Let's begin with the surface the binder covered: a few helices and their neighbouring loops on a response regulator receiver domain-containing protein from Oxalobacteraceae. Nonpolar side chains lay there among polar and charged ones.

Here is the target: MNQTITPAAANASVAPLRIFLVEDSLAVRDLMIDTLKEIPGVIFAGFAEEEADALKKINAESFDVLILDIELKQGNGMNLLRTLAESHKPLNSLKIIFSNNVSNAFRRAGEKYGVRFFFDKSSEFTKLRDLLAALGTGLPDH

And here is the starting design, a 90-residue minibinder: MAGRTLTLREAREEYREAVRSINHPDDPEPAPRILRRVFREAGFSDETIEGFLENYEEFDTPADKLEYLIFLLRQLKRHREERRRAEAAQ

Predicted structure:
Amino acid sequence: MNQTITPAAANASVAPLRIFLVEDSLAVRDLMIDTLKEIPGVIFAGFAEEEADALKKINAESFDVLILDIELKQGNGMNLLRTLAESHKPLNSLKIIFSNNVSNAFRRAGEKYGVRFFFDKSSEFTKLRDLLAALGTGLPDH
Amino acid sequence: MAGRTLTLREAREEYREAVRSINHPDDPEPAPRILRRVFREAGFSDETIEGFLENYEEFDTPADKLEYLIFLLRQLKRHREERRRAEAAQ
């Protein structure tokens, strides 16, 4: 233990939010990581390109936020959501769909699996970023 | 939050286009049996295909179900194209 803690400003357990990203495009992933790493209070804790790998990793660790694309190389984000809902492991993660195929049909189906936010990749990246920034700031003061 | 919503007529037309895009002479009605056949032929596992069909049941209206079928068929088309490109680059 070798840190100096500033008691007057400290929150006892301000840990960064752990984000898991499911995205099959490495170019999109790299862009998102580069942009999201600048947000205070969040860390990019994991990544998967495919449904099976995502399920394995999500079952092995805890994440605060899951950002899911609907379109995946094998399977899809809707099937991943179904599988997570059936696994009986309590999933307290905030679930976000970030995809080019965010029609109202998918929003309705995703809500049944507990998806809280739906963002269109082509037009709503800033809204995703702003949400994560809000979640990452925390409210340490009263 | 505004998202795209298709009428049933629009969804049926898009479904027919999606079926044509994979060169399948299928009935234009929603046909989970047809999806099993085409995805199995494309090399998807039975477990993956049954997961798709379970998700199909989570879409409430006939138009919503068609939107999911359209999505699956477009995913299949993209999968076939990626395999062809991978085989050409071998």

The site took in the target's Ile70 to Asn79, Arg82, and Val102 to Tyr113. The binder met it with its N-terminal loop, its third and fourth helices, and the loop between them. All the structures and effects on binding you will hear about were computed, so take them as plausible guesses, not measurements. Each round put mutations into the best binder so far, which I'll call the parent sequence.

We start with p.Phe52Gln/p.Phe71His/p.Gln75Phe, for which predicted binding was far weaker. In the parent, the binder's Phe52 lay against target Gly75, and its Phe71 against target Ile70, Glu71, Asn76 and Phe106. Binder Gln75 hydrogen-bonded to the target backbone at Leu72 and Gly75, which a phenyl ring cannot do. The variant had no reliable placement, so its contacts were unknown.

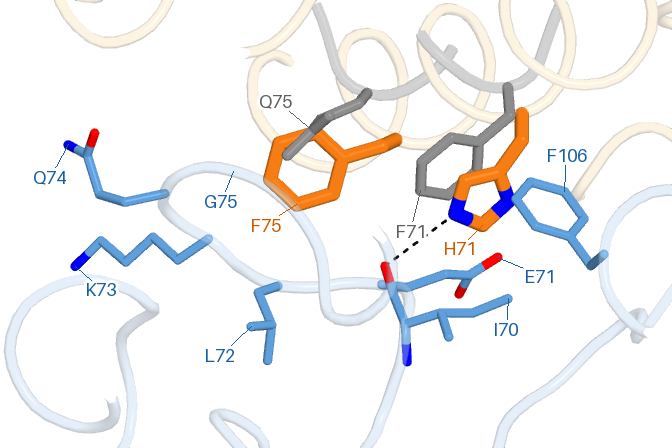
Here are p.Phe71His/p.Gln75Phe by target Ile70 to Gly75 and Phe106, with old side chains gray, new ones orange and target residues blue. These views use one predicted model apiece and draw its polar contacts as dashes; the text goes by what most predictions agree on, which may be fewer bonds.

With p.Arg4His/p.Tyr68Val, computed binding went down sharply. Binder Arg4 had bonded to target Asn104 backbone to backbone, which histidine could in principle also do. Binder Tyr68 had hydrogen-bonded to target Asn76 and rested on Phe106. Valine lacks both hydroxyl and reach, making it my suspect, though no dependable complex emerged to check.

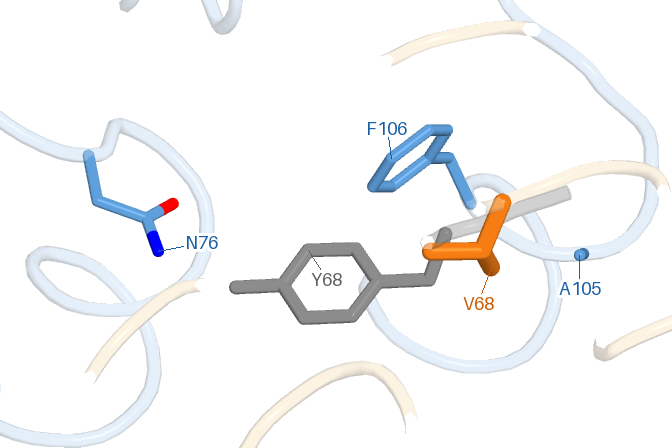
This is p.Tyr68Val with target Asn76, Ala105 and Phe106.

Next came p.Phe52Tyr/p.Phe71Ile/p.Arg78Lys, which scored far below the parent sequence in the prediction. These look conservative, yet the docking became uncertain. Isoleucine may not cover target Ile70 and Phe106 as a flat ring did, and lysine may not reproduce binder Arg78's salt bridge to target Glu71. The added hydroxyl near target Gly75 could also have mattered.

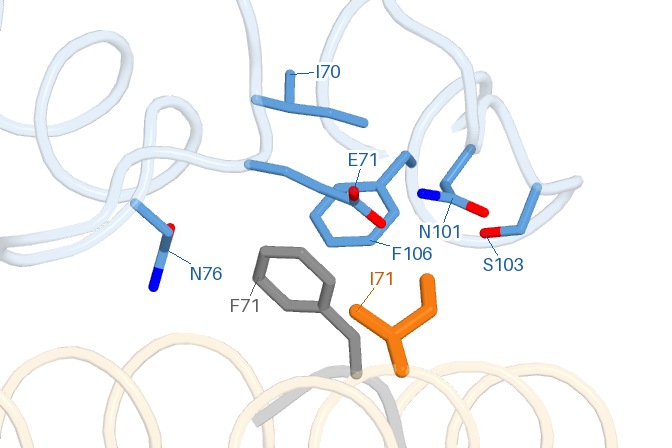
Target Ile70, Glu71, Asn76 and Phe106 are drawn around p.Phe71Ile.

Predicted affinity decreased steeply for p.Ala2Glu/p.Asn55Asp/p.Arg78Thr. Binder Ala2 had only grazed target Arg107, but binder Asn55 had donated or accepted hydrogen bonds with target Asn79, Tyr113 and the Met78 backbone. Aspartate cannot donate, and threonine cannot form a salt bridge with target Glu71. Either might explain why the binder found no settled position.

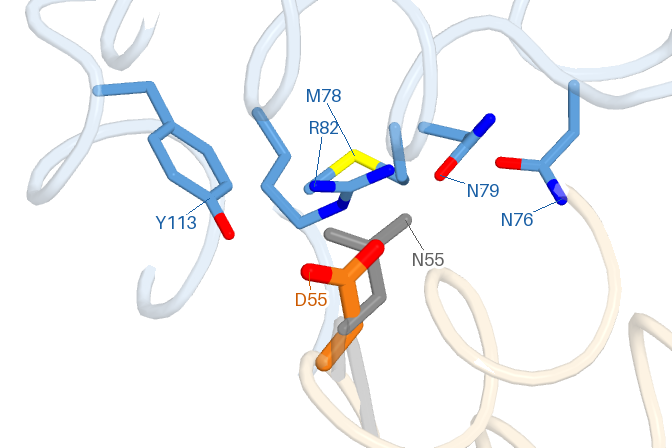
Here p.Asn55Asp is laid onto the parent's pose, near target Met78, Asn79, Arg82 and Tyr113.

The pair p.Asp64Arg/p.Phe71Trp also made predicted binding much weaker. Binder Asp64 had formed a salt bridge with target Arg108, so the mutation would set positive against positive. Tryptophan, meanwhile, may have been too bulky for the space by target Ile70 and Phe106. The complex was too uncertain to say.

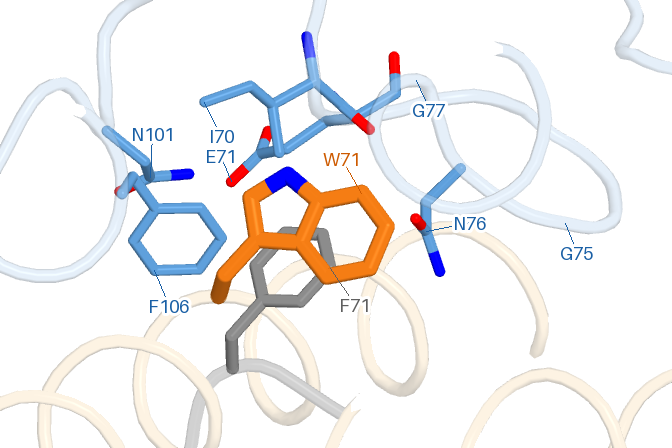
Overlaid on the parent's pose, p.Phe71Trp appears with target Ile70, Glu71, Asn76 and Phe106.

For p.Asn55Leu/p.Arg78Gln, computed binding went down, though less drastically. Leucine gave up binder Asn55's hydrogen bonds around target Met78, and glutamine gave up the charge that paired with target Glu71. Without a trustworthy structure, I can't tell you which mattered.

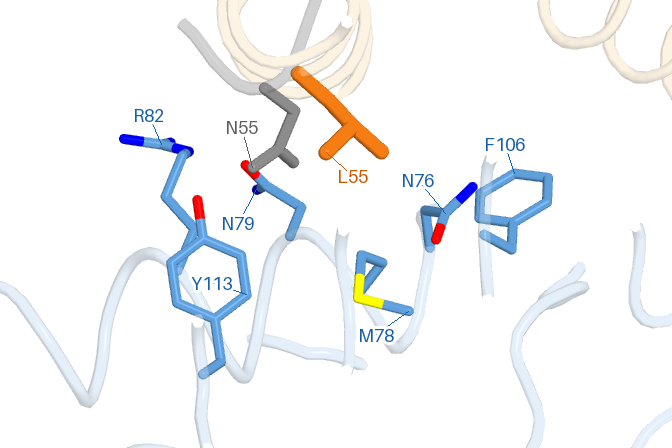
This view shows p.Asn55Leu among target Met78, Asn79, Arg82 and Tyr113.

Then came p.Met1Val/p.Phe44Tyr, and predicted binding was stronger. At the binder's tip, Met1 had leaned on target Arg107, whereas Val1 lay against target Glu124. Binder Phe44 had just brushed target Gln74, and Tyr44 made no lasting contact. Elsewhere, the backbone of binder Gly51 gained a hydrogen bond to target Arg82. Perhaps the binder sat a little differently, though neither mutation can take sole credit. This became the parent sequence.

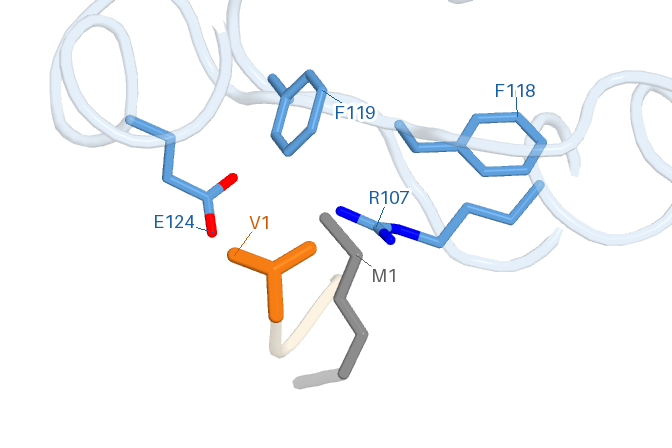
Here is p.Met1Val with target Arg107, Phe118, Phe119 and Glu124.

On that background, p.Val1Ile/p.Phe59Glu/p.Asp64Glu scored far below its parent for predicted binding. The first and third mutations each added just a carbon, near target Glu124 and Arg108 respectively. But binder Phe59 had covered target Ala105, Phe106 and Ala109, and a carboxylate suits such a nonpolar patch poorly. That is my best guess at why no credible complex formed.

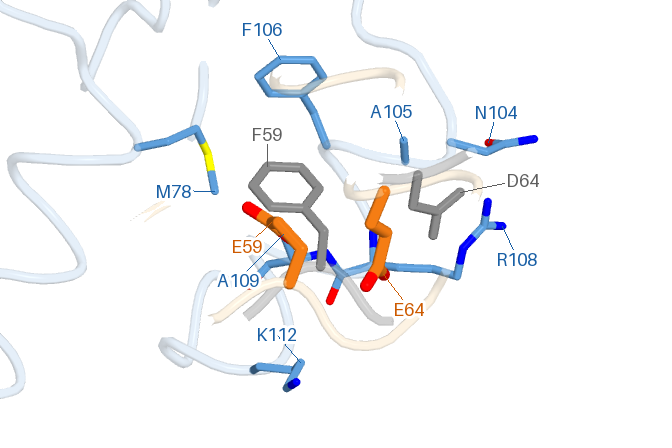
Placed on the parent's pose, p.Phe59Glu/p.Asp64Glu are shown with target Ala105, Phe106, Arg108 and Ala109.

Now a single mutation, p.Glu67Val: predicted affinity decreased greatly. Binder Glu67 had hydrogen-bonded to target Ser103 while lying against Ala105. Valine's side chain cannot accept that bond, and its branching is less comfortable in a helix. Either could be why the binder's position became uncertain.

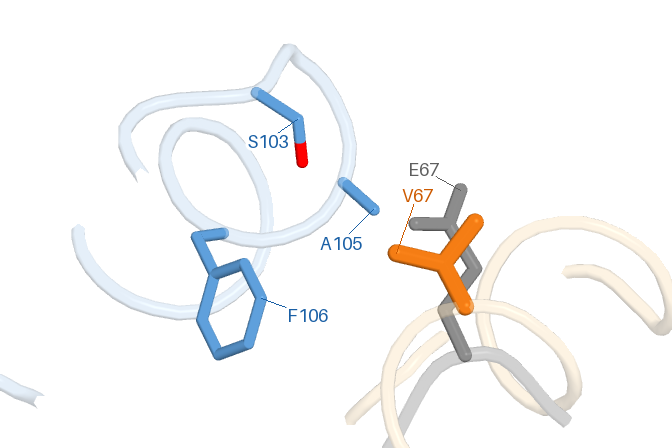
Target Ser103, Ala105 and Phe106 accompany p.Glu67Val.

With p.Asp60Asn, computed binding went a long way down. Binder Asp60, in the loop between helices, had formed a salt bridge with target Lys112. Asparagine has nearly the same shape without the charge, and yet no convincing complex remained. I infer that the charge mattered here.

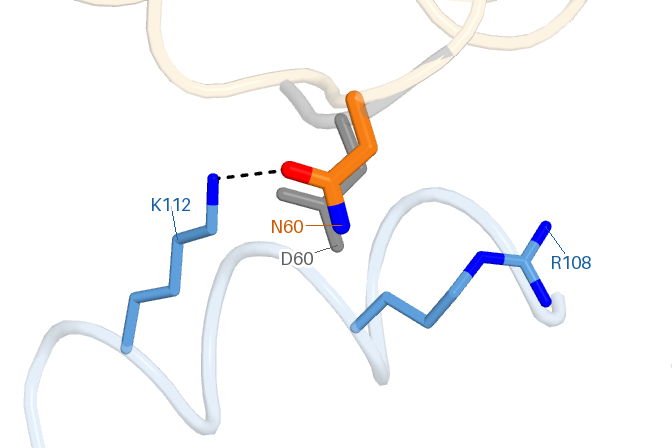
This is p.Asp60Asn with target Arg108 and Lys112.

Predicted binding was far weaker for p.Glu67Val/p.Tyr68Phe, again with no reliable placement. These removed the groups that hydrogen-bonded to target Ser103 and Asn76. Remember that p.Glu67Val had caused a large drop alone, so this round told us little about the hydroxyl of binder Tyr68.

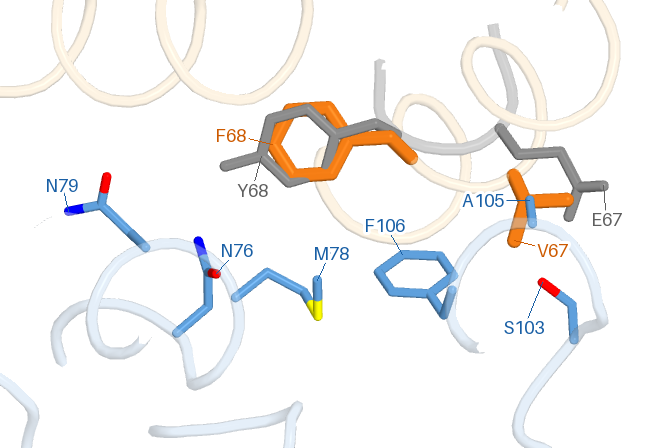
Here p.Glu67Val/p.Tyr68Phe are superposed on the parent's pose, by target Asn76, Ser103, Ala105 and Phe106.

The mutation p.Phe59Tyr decreased predicted affinity sharply. It added just one hydroxyl to the ring that had covered target Ala105, Phe106 and Ala109, and the docking was no longer dependable. Presumably this nonpolar spot had no room or partner for a polar group, which would also fit the glutamate result.

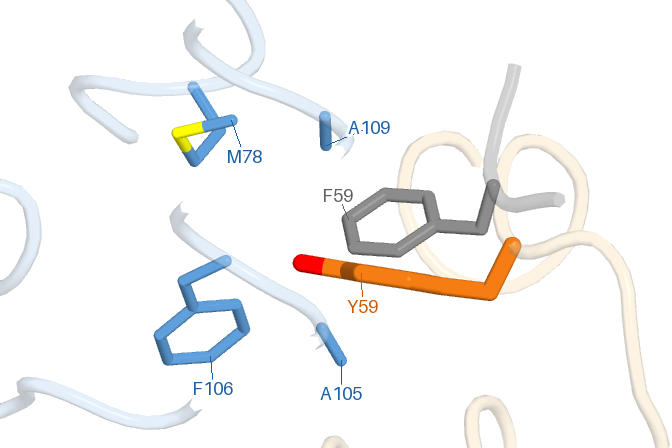
Target Met78, Ala105, Phe106 and Ala109 surround p.Phe59Tyr.

In the same loop, p.Phe59His/p.Asp60Thr scored well below the parent sequence, a large predicted loss. Histidine offered a smaller, more polar ring to the patch around target Phe106, and threonine had no charge for target Lys112. The new contacts were unresolved, but both changes echoed the single mutations at these positions.

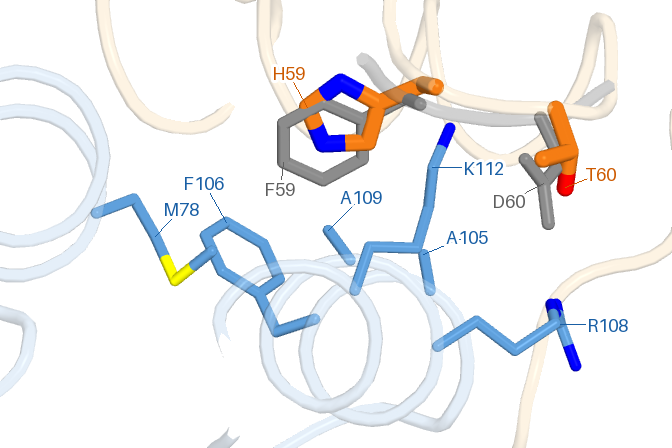
Laid onto the parent's pose, p.Phe59His/p.Asp60Thr appear with target Phe106, Ala109 and Lys112.

Back near the N terminus, p.Gly3Gln made predicted binding weaker. The backbone of binder Gly3 had hydrogen-bonded to target Asn104, whereas Gln3 merely rested against it. Binder Asn55 gained a bond to the backbone of target Asn79, evidently not enough to compensate. Glycine's flexibility may have let the loop make its original bond.

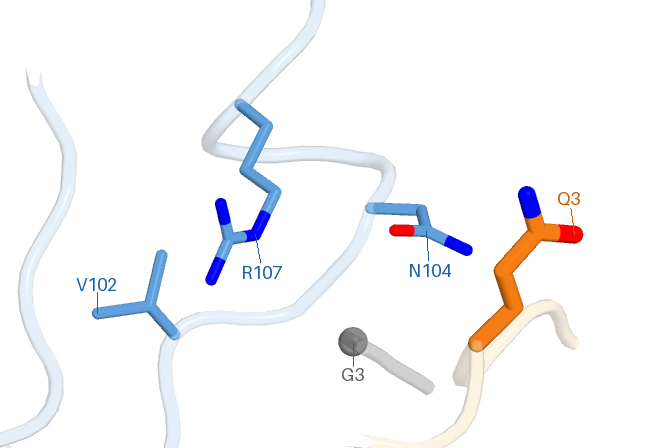
This shows p.Gly3Gln with target Val102, Asn104 and Arg107.

For p.Tyr68Lys/p.Phe71Trp/p.Arg78Ile, computed binding went down heavily and the placement was unreliable. Binder Arg78 made only a glancing contact with target Glu71 in this parent. That points me toward the two rings that had rested on target Phe106, one now replaced by a charged chain and the other enlarged.

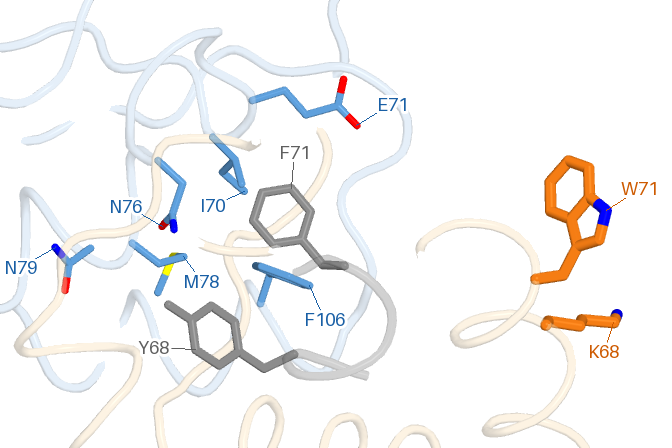
On the parent's pose, p.Tyr68Lys/p.Phe71Trp are drawn with target Ile70, Asn76, Met78 and Phe106.

With p.Phe52Asn/p.Asn55Val, predicted affinity increased. Binder Phe52 had by now been lying against target Asn79, and Asn52 instead hydrogen-bonded to target Asn76. Binder Val55 still touched target Met78 and Arg82 but lost the bonds to Tyr113 and the Met78 backbone. Elsewhere, the binder's Ala2, Glu58 and Tyr68 gained contacts with the target's Asn101, Lys112 and Met78 respectively, while binder Arg4 lost its backbone bond to target Asn104.

So position 55 could do without its hydrogen bonds, at least alongside Asn52. Perhaps compact valine fitted against the methionine where leucine had not, but leucine had come with a different companion mutation. This pair was carried forward.

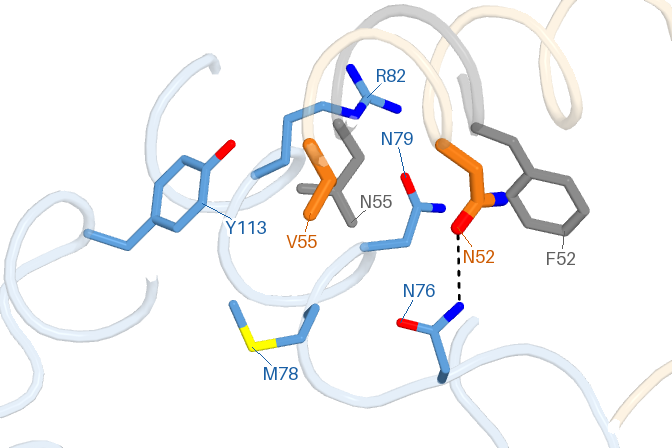
Here are p.Phe52Asn/p.Asn55Val with target Asn76, Met78, Asn79 and Arg82.

The mutation p.Thr48Glu scored above that new parent in the prediction and was kept. Neither residue at this third-helix position touched the target consistently. Binder Arg4 regained its backbone bond to target Asn104, binder Phe59 reached target Met78, and binder Ala2 left target Asn101. Glutamate might have steadied the helix, but the contacts offer no direct explanation.

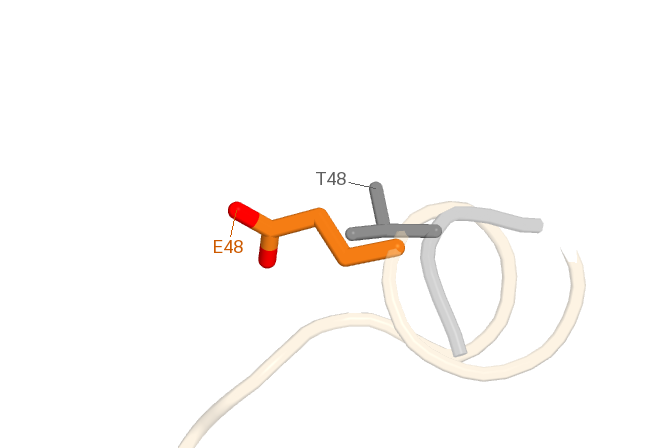
This is p.Thr48Glu, with no target residue near enough to draw.

For p.Asn23Gly/p.Glu54Lys/p.Tyr68Phe, computed binding went up, and these mutations were kept too. Binder position 23 had no stable target contact before or after. Binder Lys54 stayed against target Arg82, losing glutamate's salt bridge and bringing like charges together, though it removed a similar repulsion with target Glu86. Binder Phe68 kept its contacts with target Met78 and Phe106 without the bond to Asn76, and binder Phe59 lost touch with Met78. The contacts don't account for the gain, but that salt bridge and hydroxyl were dispensable in this combination.

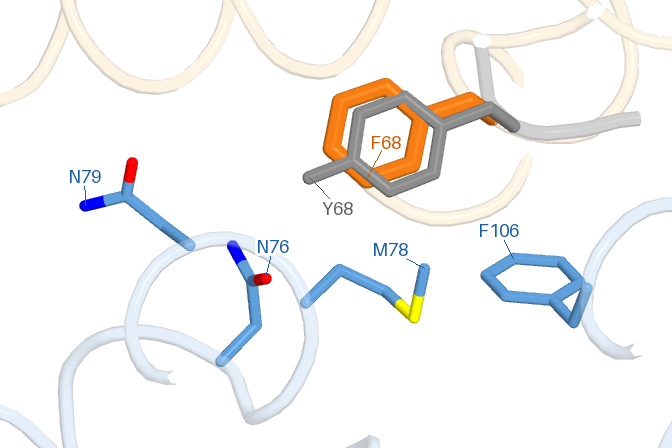
Target Asn76, Met78, Asn79 and Phe106 are shown around p.Tyr68Phe.

That variant was the best overall, with a confidently modelled interface and predicted binding far stronger than at the start. It carried p.Met1Val/p.Asn23Gly/p.Phe44Tyr/p.Thr48Glu/p.Phe52Asn/p.Glu54Lys/p.Asn55Val/p.Tyr68Phe.

Here is its sequence: VAGRTLTLREAREEYREAVRSIGHPDDPEPAPRILRRVFREAGYSDEEIEGNLKVYEEFDTPADKLEFLIFLLRQLKRHREERRRAEAAQ

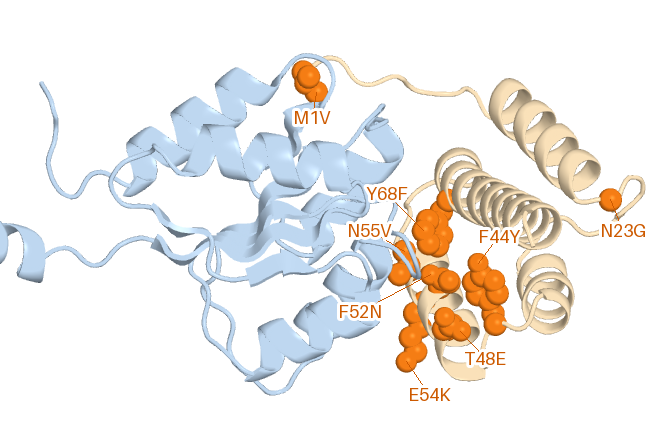
The whole final complex has the target in pale blue and the binder in pale orange, with side chains that differ from the start as orange spheres.

So what does this target want from a binder? The predictions favored three aromatic rings, at binder positions 59, 68 and 71, gathered on target Phe106. The clearest case was phenylalanine at 59, where even tyrosine was costly. Position 68 accepted tyrosine or phenylalanine. Every replacement of Phe71 fared badly, though always alongside other mutations.

Around those rings, the predictions favored acidic binder residues: Asp60 for target Lys112 and Glu67 for target Ser103, each supported by a single mutation. With less direct evidence, they favored keeping binder Asp64 for target Arg108, binder Gln75 for the target's loop backbone, and binder Arg78 for target Glu71. Glycine suited binder position 3, by target Asn104. The gains came with binder Asn52 and Val55 facing target Asn76 and Met78, and with changes outside the contact surface, such as Glu48. What the predictions warned against was putting polar groups on the nonpolar patch, trading the rings for smaller or bulkier side chains, and stripping the acids from binder positions 60 and 67.